Design review of a minibinder against DNA polymerase III subunit chi

The target was DNA polymerase III subunit chi from Alphaproteobacteria.

Target sequence: MSKKLPEIFFYKLKNTSSELFLINLIEKSINNNWNSVVLTDNIERMEEINDLLWTYNETSFLPHGSQNDKNREHHKIYLTCEEENPNKSNIIFSIDGILINNMKYWERCVYIFNEQNLKIVDQFELYKNQINLSDYSLKSFEQDINSKWINSN

Starting binder sequence: MTAQQLLNLIKRARAYALQSDDKPGFETGFAYIEEKYKSFEKNPEIREAFELLKETYKEVISQ

In silico complex, binder last:
């Protein structure tokens, strides 16, 4: 039985909000019984995502915590500006073009970015070329003009 | 945040507290609501909803 490689997913968005797409993926991860970490560039960005998680859906209550909250080990969804895993998460999300330093640690690393940010697009294309495919399972997805997902690898 | 968004969040938080054993999740949401409530203290509907939420908090957290 072969060991499963850590996964690295790249989602290049076309006409979709990065934040709303992130939330959809977080919900899917919870439904798969995965705890998650969301890595943001700074505290201000972390607080923007925090507010959105509390308010995005008027019919759901999605409990989560950040590095500003108590009970870090309890939260199924944890927001942070530092690469840490206090809540035993399987998956880490990067939404602001931040590179995850220790990708082998996570069962899955997810990079979410907008195609209009050409600097981040170029950064990730170079980064993907440096990833050793014997160590990682890499998948790249991009949206077509109708916002349908296509596998670009 | 709008007044309607906060009112809906208060109602959802209370429903969650009554349906779930997730005390730390409820506490984190309550703390967020408590902070946002400061800007809406003079709204009678929100004040009434928040008073009910505080009663629920005492019941759930002190048990």
């Amino acid at each position: 039985m072969s060991k499963k490689l850590p996964e690295i997913f790249f989602y290049k968005l076309k006409n979709t909000s990065s934040e709303l797409f992130l939330i959809n993926l977080i919900e899917k991860s919870i439904n798969n019984n995965w705890n998650s970490v969301v890595l943001t560039d700074n505290i201000e960005r972390m607080e923007e995502i925090n507010d959105l998680l509390w308010t995005y859906n008027e019919t759901s209550f999605l409990p989560h915590g950040s590095q500003n909250d108590k009970n870090r080990e309890h939260h199924k969804i944890y927001l942070t500006c530092e690469e840490e895993n206090p809540n035993k998460s399987n998956i880490i999300f990067s939404i602001d073009g931040i590179l995850i330093n220790n990708m082998k640690y996570w069962e899955r690393c997810v990079y979410i970015f907008n195609e209009q940010n050409l600097k981040i697009v170029d950064q990730f294309e170079l980064y993907k070329n440096q990833i050793n495919l014997s160590d990682y399972s890499l998948k790249s997805f991009e949206q077509d003009i109708n916002s349908k997902w296509i596998n670009s690898n | 945040m709008t007044a309607q968004q906060l009112l809906n969040l208060i109602k959802r938080a209370r429903a969650y507290a009554l349906q779930s054993d997730d005390k730390p999740g409820f506490e984190t949401g309550f703390a967020y609501i408590e902070e946002k409530y400061k800007s809406f203290e003079k709204n009678p509907e929100i004040r009434e909803a928040f008073e009910l939420l505080k009663e629920t908090y005492k019941e759930v957290i002190s048990q």

All structures were computed, and every change in binding reflects a model's prediction of the interface, not a measurement.

The first variant made P24→F and I61→M in the binder. P24, in helix 2, had rested against target H74, while I61, in helix 3, had no steady target contact. Predicted affinity was higher, and this became the baseline. F24 kept H74 and reached target N71, and binder E27 gained a salt bridge to target K70 and a hydrogen bond to N71. M61 stayed off the interface, so the broader ring at position 24 was the likelier cause, though neither mutation was tested alone.

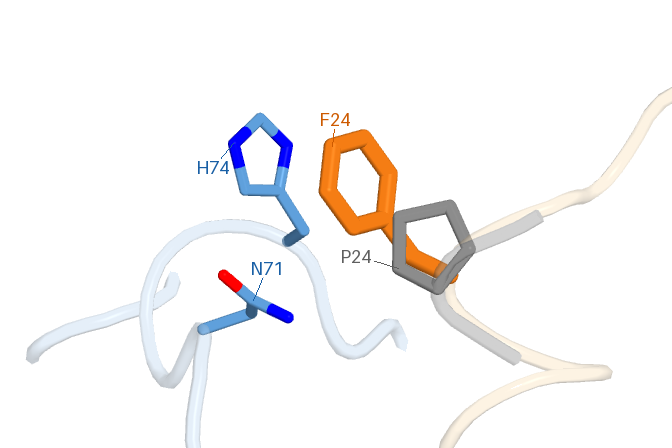
P24→F beside target N71 and H74, with the old side chain in gray, the new one in orange and target residues in blue. Each close-up shows one of several predicted models, with close polar atoms joined by dashes; the description keeps to bonds found in a majority of the models.

Y32→F and K36→R changed helix 2, where Y32 hydrogen-bonded to target D51 and lay against D51 and W54, and K36 formed a salt bridge with D51. This variant was expected to be a much weaker binder. R36 kept the bridge and F32 kept the packing, but the hydrogen bond went with the hydroxyl, which may have left the aspartate less well satisfied.

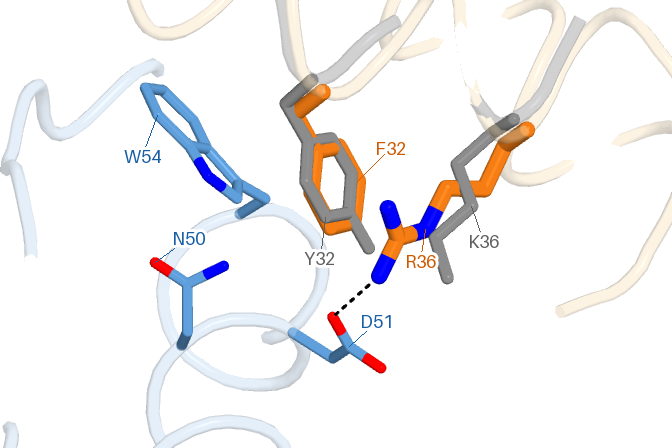
Y32→F and K36→R with target N50, D51 and W54.

Next came Y16→H and T28→V. Y16, in helix 1, covered target F61 and P63, and T28, in helix 2, touched target D69 and H75. Predicted affinity was lower. H16 reached only F61, V28 traded D69 for W54, and binder E27 lost its links to the target. The smaller ring probably covered less of the hydrophobic patch, and valine may have been a poorer neighbor for an aspartate.

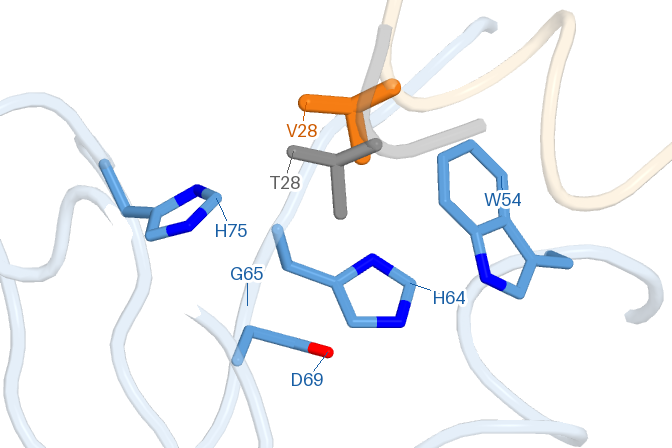
T28→V with target W54, H64, G65, D69 and H75.

A13→M and Y16→F altered two helix 1 residues that shared target F61, with Y16 also meeting P63. The result was expected to be a weaker binder. Both replacements kept those contacts, but binder L9 left F61 and binder R12 lost its packing against target T59 and S60. The longer methionine may have crowded its neighbors, though the missing hydroxyl could also have mattered.

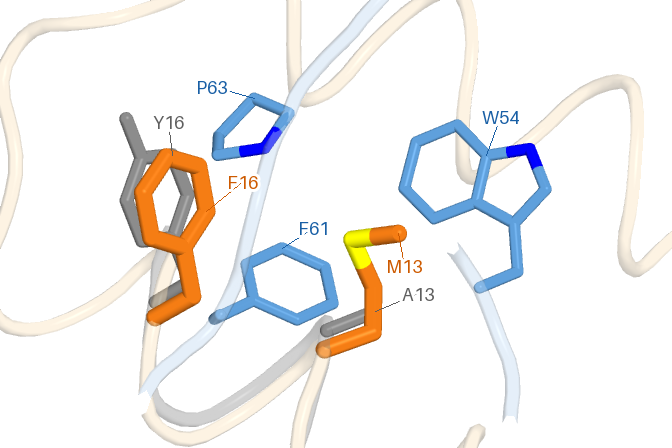
A13→M and Y16→F with target W54, F61 and P63.

L9→M and G29→A approached target W54 and F61 from different helices. L9 had nestled against both rings, while G29 only grazed them. Predicted affinity was far lower. A29 now pressed on both, M9 kept only W54, and binder R12 lost its hydrogen bond to the W54 backbone. Even an added methyl group may have been too much where helix 2 passed so close to the target.

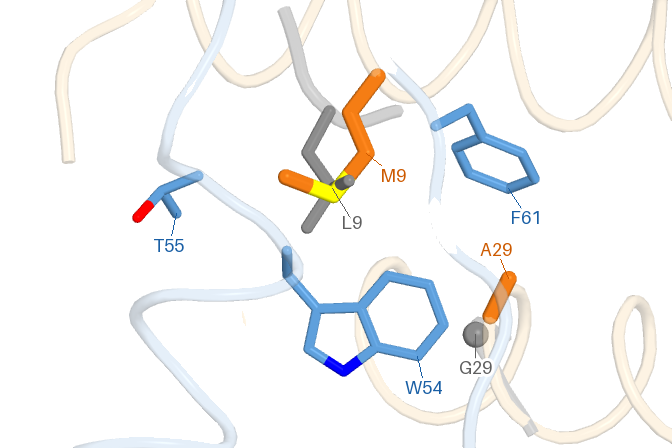
L9→M and G29→A with target W54, T55 and F61.

L9→K was paired with E27→D, replacing the leucine against target W54 and F61 and the glutamate linked to target K70 and N71. The pair was expected to make a much weaker binder. K9 hydrogen-bonded to the backbone of target W54, N57 and S60, while binder R12 lost its bonds to W54, N57 and E58 and found T59. The two cations apparently competed for one site. The shorter D27 held no steady contact.

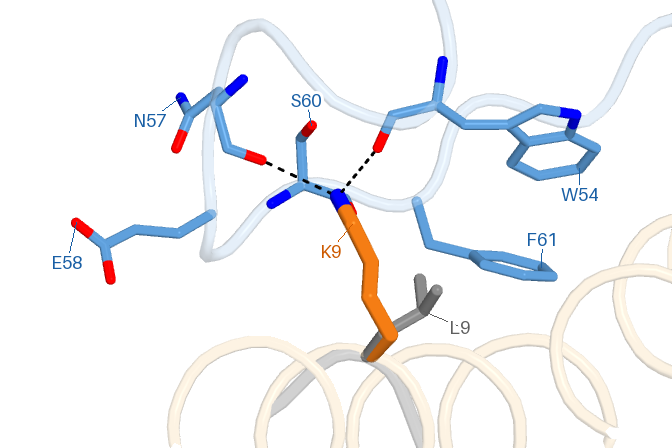
L9→K, with the old binder laid onto the new pose, beside target W54, N57, E58, S60 and F61.

A13→P and Y32→F changed the alanine against target F61 and the tyrosine at target D51 and W54. Predicted affinity was much lower. P13 still touched F61, but F32 again lacked the bond to D51, and binder L9 lost W54. Proline cannot donate a backbone hydrogen bond, so it may also have distorted helix 1.

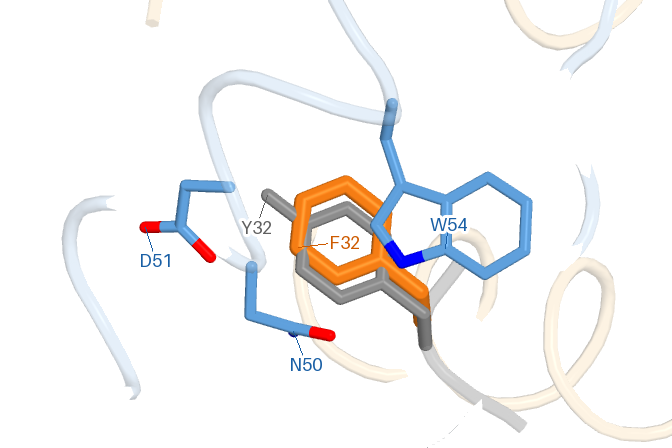
Y32→F with target N50, D51 and W54.

L9→F and Y32→G replaced two residues that both leaned on target W54, L9 also meeting F61 and Y32 meeting D51. A far weaker binder was expected. F9 retained both aromatic partners, but G32 had no steady contact, and light new contacts near the binder's N terminus with target T55 did not make up the difference. Removing the tyrosine side chain probably exposed part of W54 and loosened helix 2.

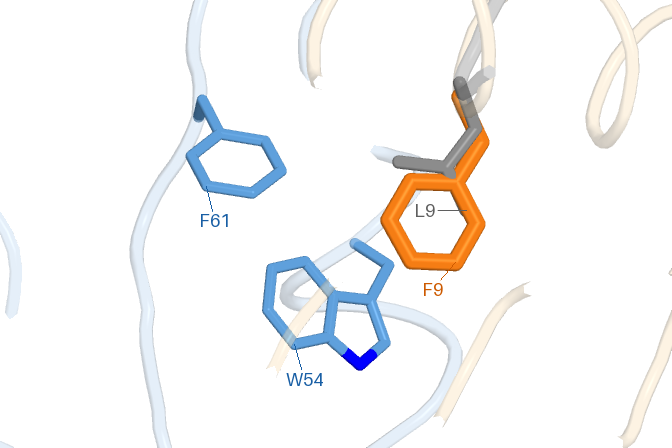
L9→F with target W54 and F61.

M1→H and L9→N changed the terminal methionine, which just brushed target T55, and the leucine against target W54 and F61. Predicted affinity was much lower. The binder could not be placed reliably, leaving no contacts to interpret. An amide may have been a poor match for the two rings.

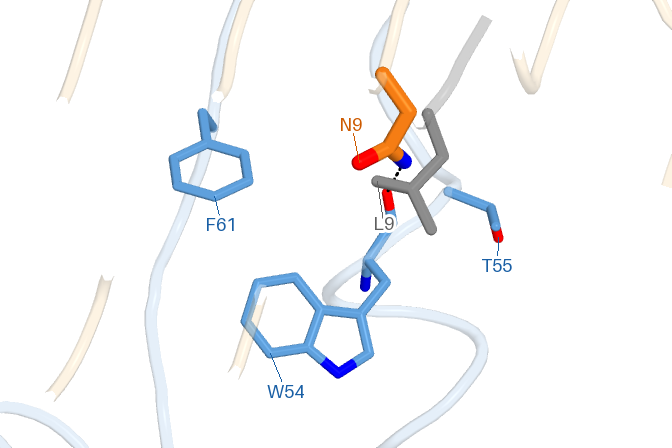
L9→N with target W54, T55 and F61.

L9→A and Y16→F trimmed the helix 1 residues on either side of target F61, which also touched W54 and P63, respectively. This variant was expected to be a much weaker binder. A9 only skimmed W54, F16 kept its partners, and binder R12 lost its bond to the target E58 backbone. Thinner cover over W54 and F61 was one possible cause, but Y16→F had also been part of an earlier decline.

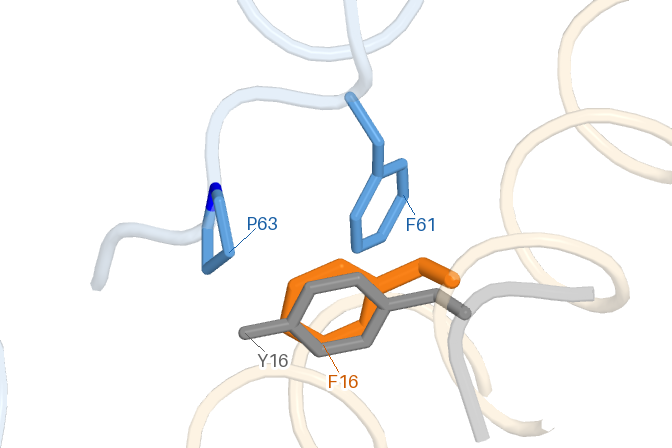
Y16→F with target F61 and P63.

In helix 2, G25→Y was combined with Y32→Q. G25 had lain just within reach of target W54, F61 and P63, and Y32 had engaged D51 and W54. Predicted affinity was far lower, and no dependable binding mode emerged. A tyrosine probably could not fit in the space a glycine had occupied.

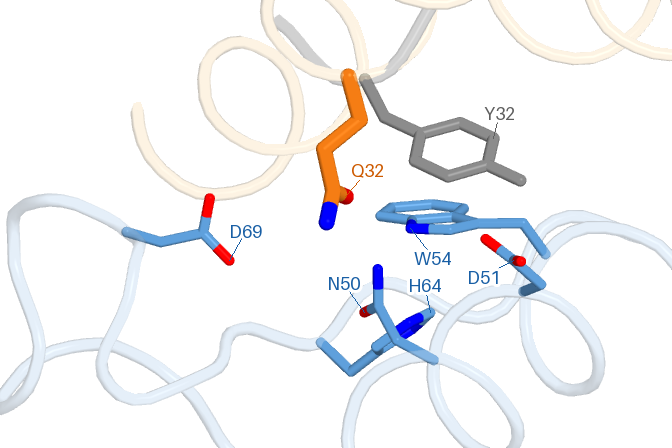
Y32→Q, with the variant laid onto the earlier design's pose, near target N50, D51, W54, H64 and D69.

L9→Y and G25→F put aromatic rings at two positions facing target W54 and F61, with G25 also close to P63. The expectation was a much weaker binder. Its placement was again uncertain. A second large ring at position 25 with the same result suggested a clash there, although Y9 may have contributed.

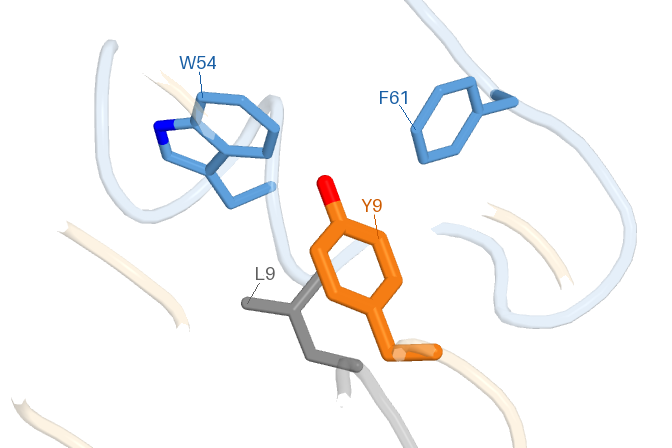
L9→Y with target W54 and F61.

Y16→R and E27→A replaced the ring over target F61 and P63 and the acid paired with target K70 and N71. Predicted affinity was much lower, and the model settled on no trustworthy arrangement. A flexible, charged arginine was plausibly a poor cover for that nonpolar patch, and alanine could make neither of the glutamate's polar links.

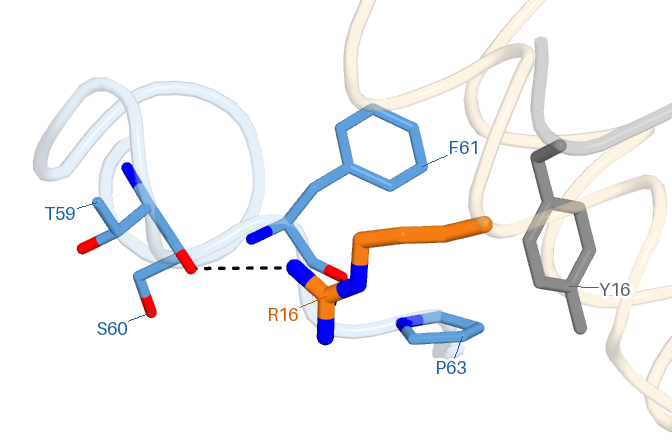
Y16→R with target T59, S60, F61 and P63.

Y16→R with Y32→D changed both interface tyrosines, one at target F61 and P63 and the other at target D51 and W54. This was expected to be a far weaker binder. Its position on the target was unresolved. Besides the loss of both rings, an aspartate facing D51 would probably have been repelled.

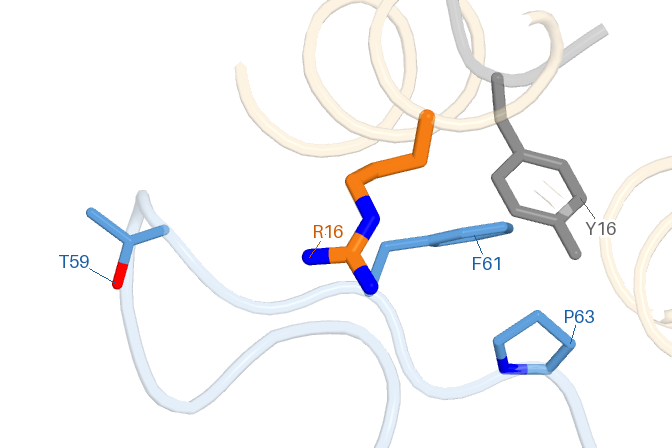
Y16→R with target T59, F61 and P63.

Y16→K and F24→L exchanged the aromatics that met target F61 and P63 and target N71 and H74, respectively. Predicted affinity was much lower. L24 kept both partners, but K16 lost P63, and binder E27 came away from target K70 and N71. As with histidine and arginine, a more polar residue at position 16 seemed ill suited to the patch.

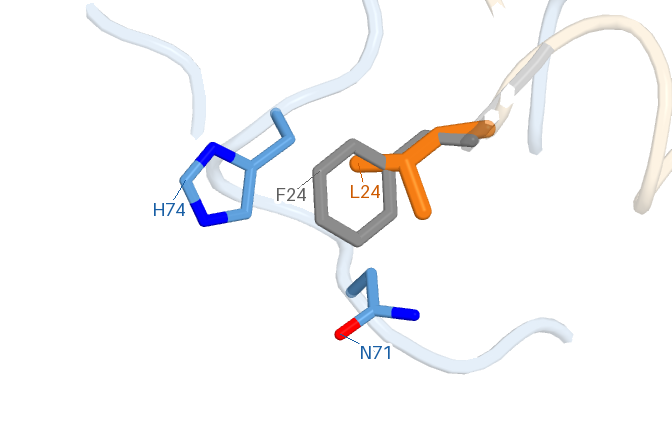
F24→L with target N71 and H74.

L9→V and K36→R altered the leucine against target W54 and F61 and the lysine bridged to target D51. The variant was expected to be a weaker binder. V9 left both rings for target T55, R36 kept its bridge, and binder E27 lost the one to target K70. The decline was milder than when K36→R accompanied Y32→F, hinting that the tyrosine mutation had done much of that earlier damage.

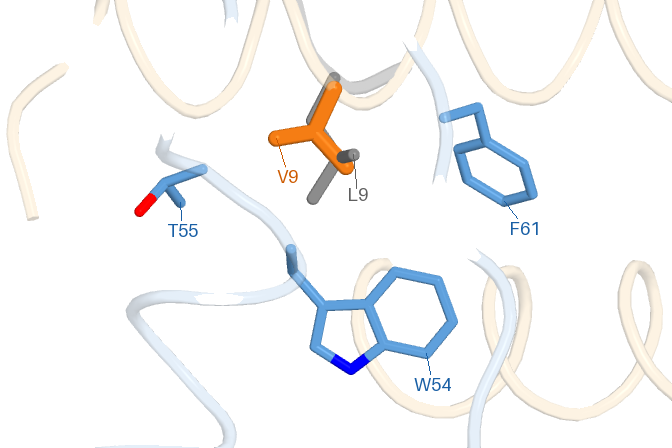
L9→V with target W54, T55 and F61.

E27→Y and Y32→Q changed the helix 2 residues bonded to target K70 and N71 and to target D51, respectively. Predicted affinity was lower. Y27 found no steady partner, Q32 kept only target W54, and binder T28 lost target D69. Glutamine evidently did not reproduce the hold on D51, though the contacts did not explain why this pair fared better than those containing F32.

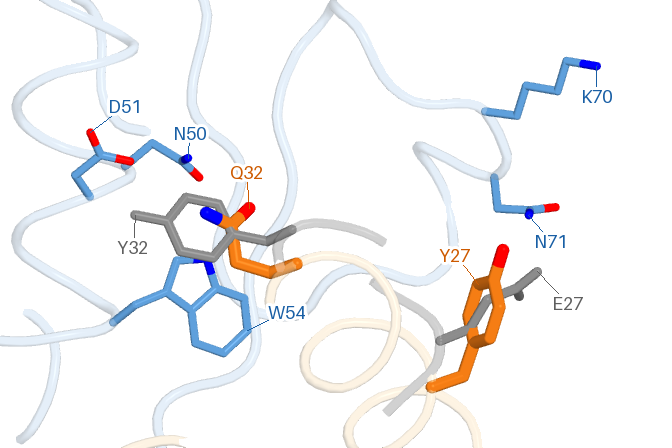
E27→Y and Y32→Q with target N50, D51, W54, K70 and N71.

L9→T and R12→K came together in helix 1. L9 lay against target W54 and F61, while R12 hydrogen-bonded to the backbone of target W54, N57, E58 and S60 and ran alongside E58 through F61. This variant was expected to be a stronger binder and became the baseline. K12 kept those partners except E58, T9 only brushed W54 and T55, and binder E27 lost its bridge to target K70. These losses did not explain the gain. Lysine's compact ammonium group may have fitted the backbone carbonyls better, perhaps helped by a smaller neighbor, but the two effects were not separated.

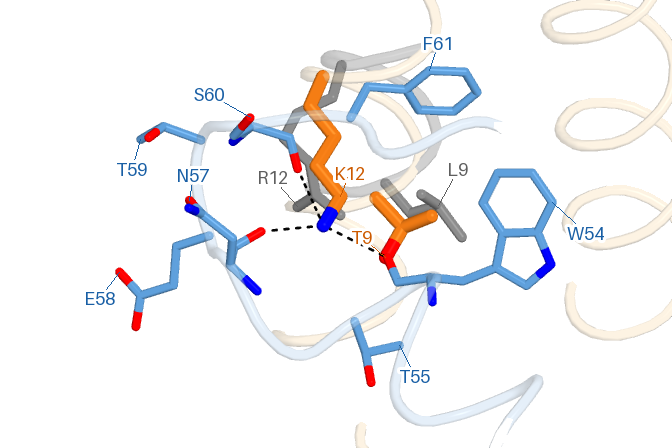
L9→T and R12→K with target W54, T55 and N57 through F61.

On that baseline, N8→R and F24→S replaced an asparagine that grazed target E58 and the ring against target N71 and H74. Predicted affinity was far lower. R8 lay against E58 without forming a salt bridge, and S24 made only glancing contact with target N71, H74 and H75. Serine was probably too small to fill the space the ring had occupied.

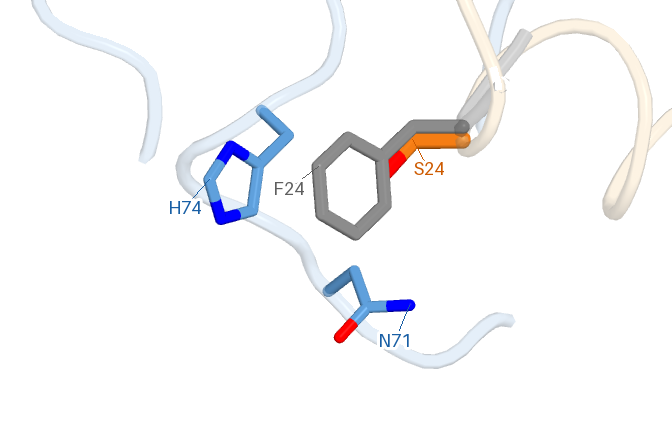
F24→S with target N71 and H74.

The best design overall carried L9→T, R12→K, P24→F and I61→M. It was expected to be a much stronger binder than the start, and its interface was predicted with confidence.

Final binder sequence: MTAQQLLNTIKKARAYALQSDDKFGFETGFAYIEEKYKSFEKNPEIREAFELLKETYKEVMSQ

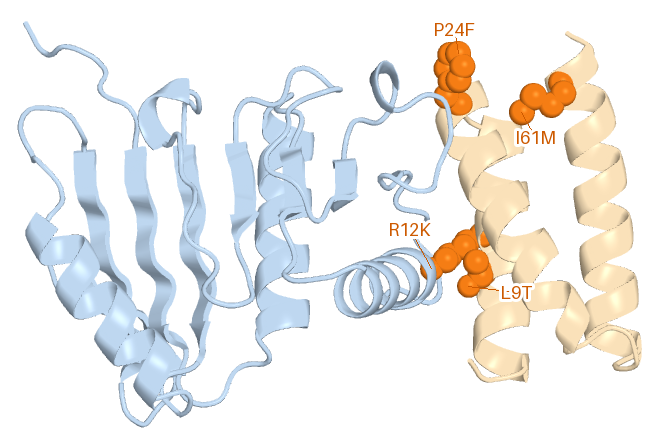
The whole final complex, with the target in pale blue, the binder in pale orange and side chains that differ from the start as orange spheres.

The predictions favored a binder built around target W54 and F61. In helix 1, that meant a cation at position 12 facing the backbone of target W54, N57 and S60, a small alanine at 13, and tyrosine at 16 over target F61 and P63. Position 9 depended on context: every variant replacing leucine beside R12 had lower predicted affinity, yet threonine with K12 had higher. In helix 2, they favored phenylalanine at 24 against target N71 and H74, threonine at 28 by target D69 and H75, tyrosine at 32 bonded to target D51 and resting on W54, and lysine at 36 bridged to D51. The bridge from binder E27 to target K70 appeared dispensable.

The predictions argued against added bulk at binder G25 and G29, proline at 13, a competing cation at 9, charge at 16, a small residue at 24, and any of the replacements tried for Y32. Because all mutations came in pairs, these preferences remain inferences, best supported where different pairings pointed the same way.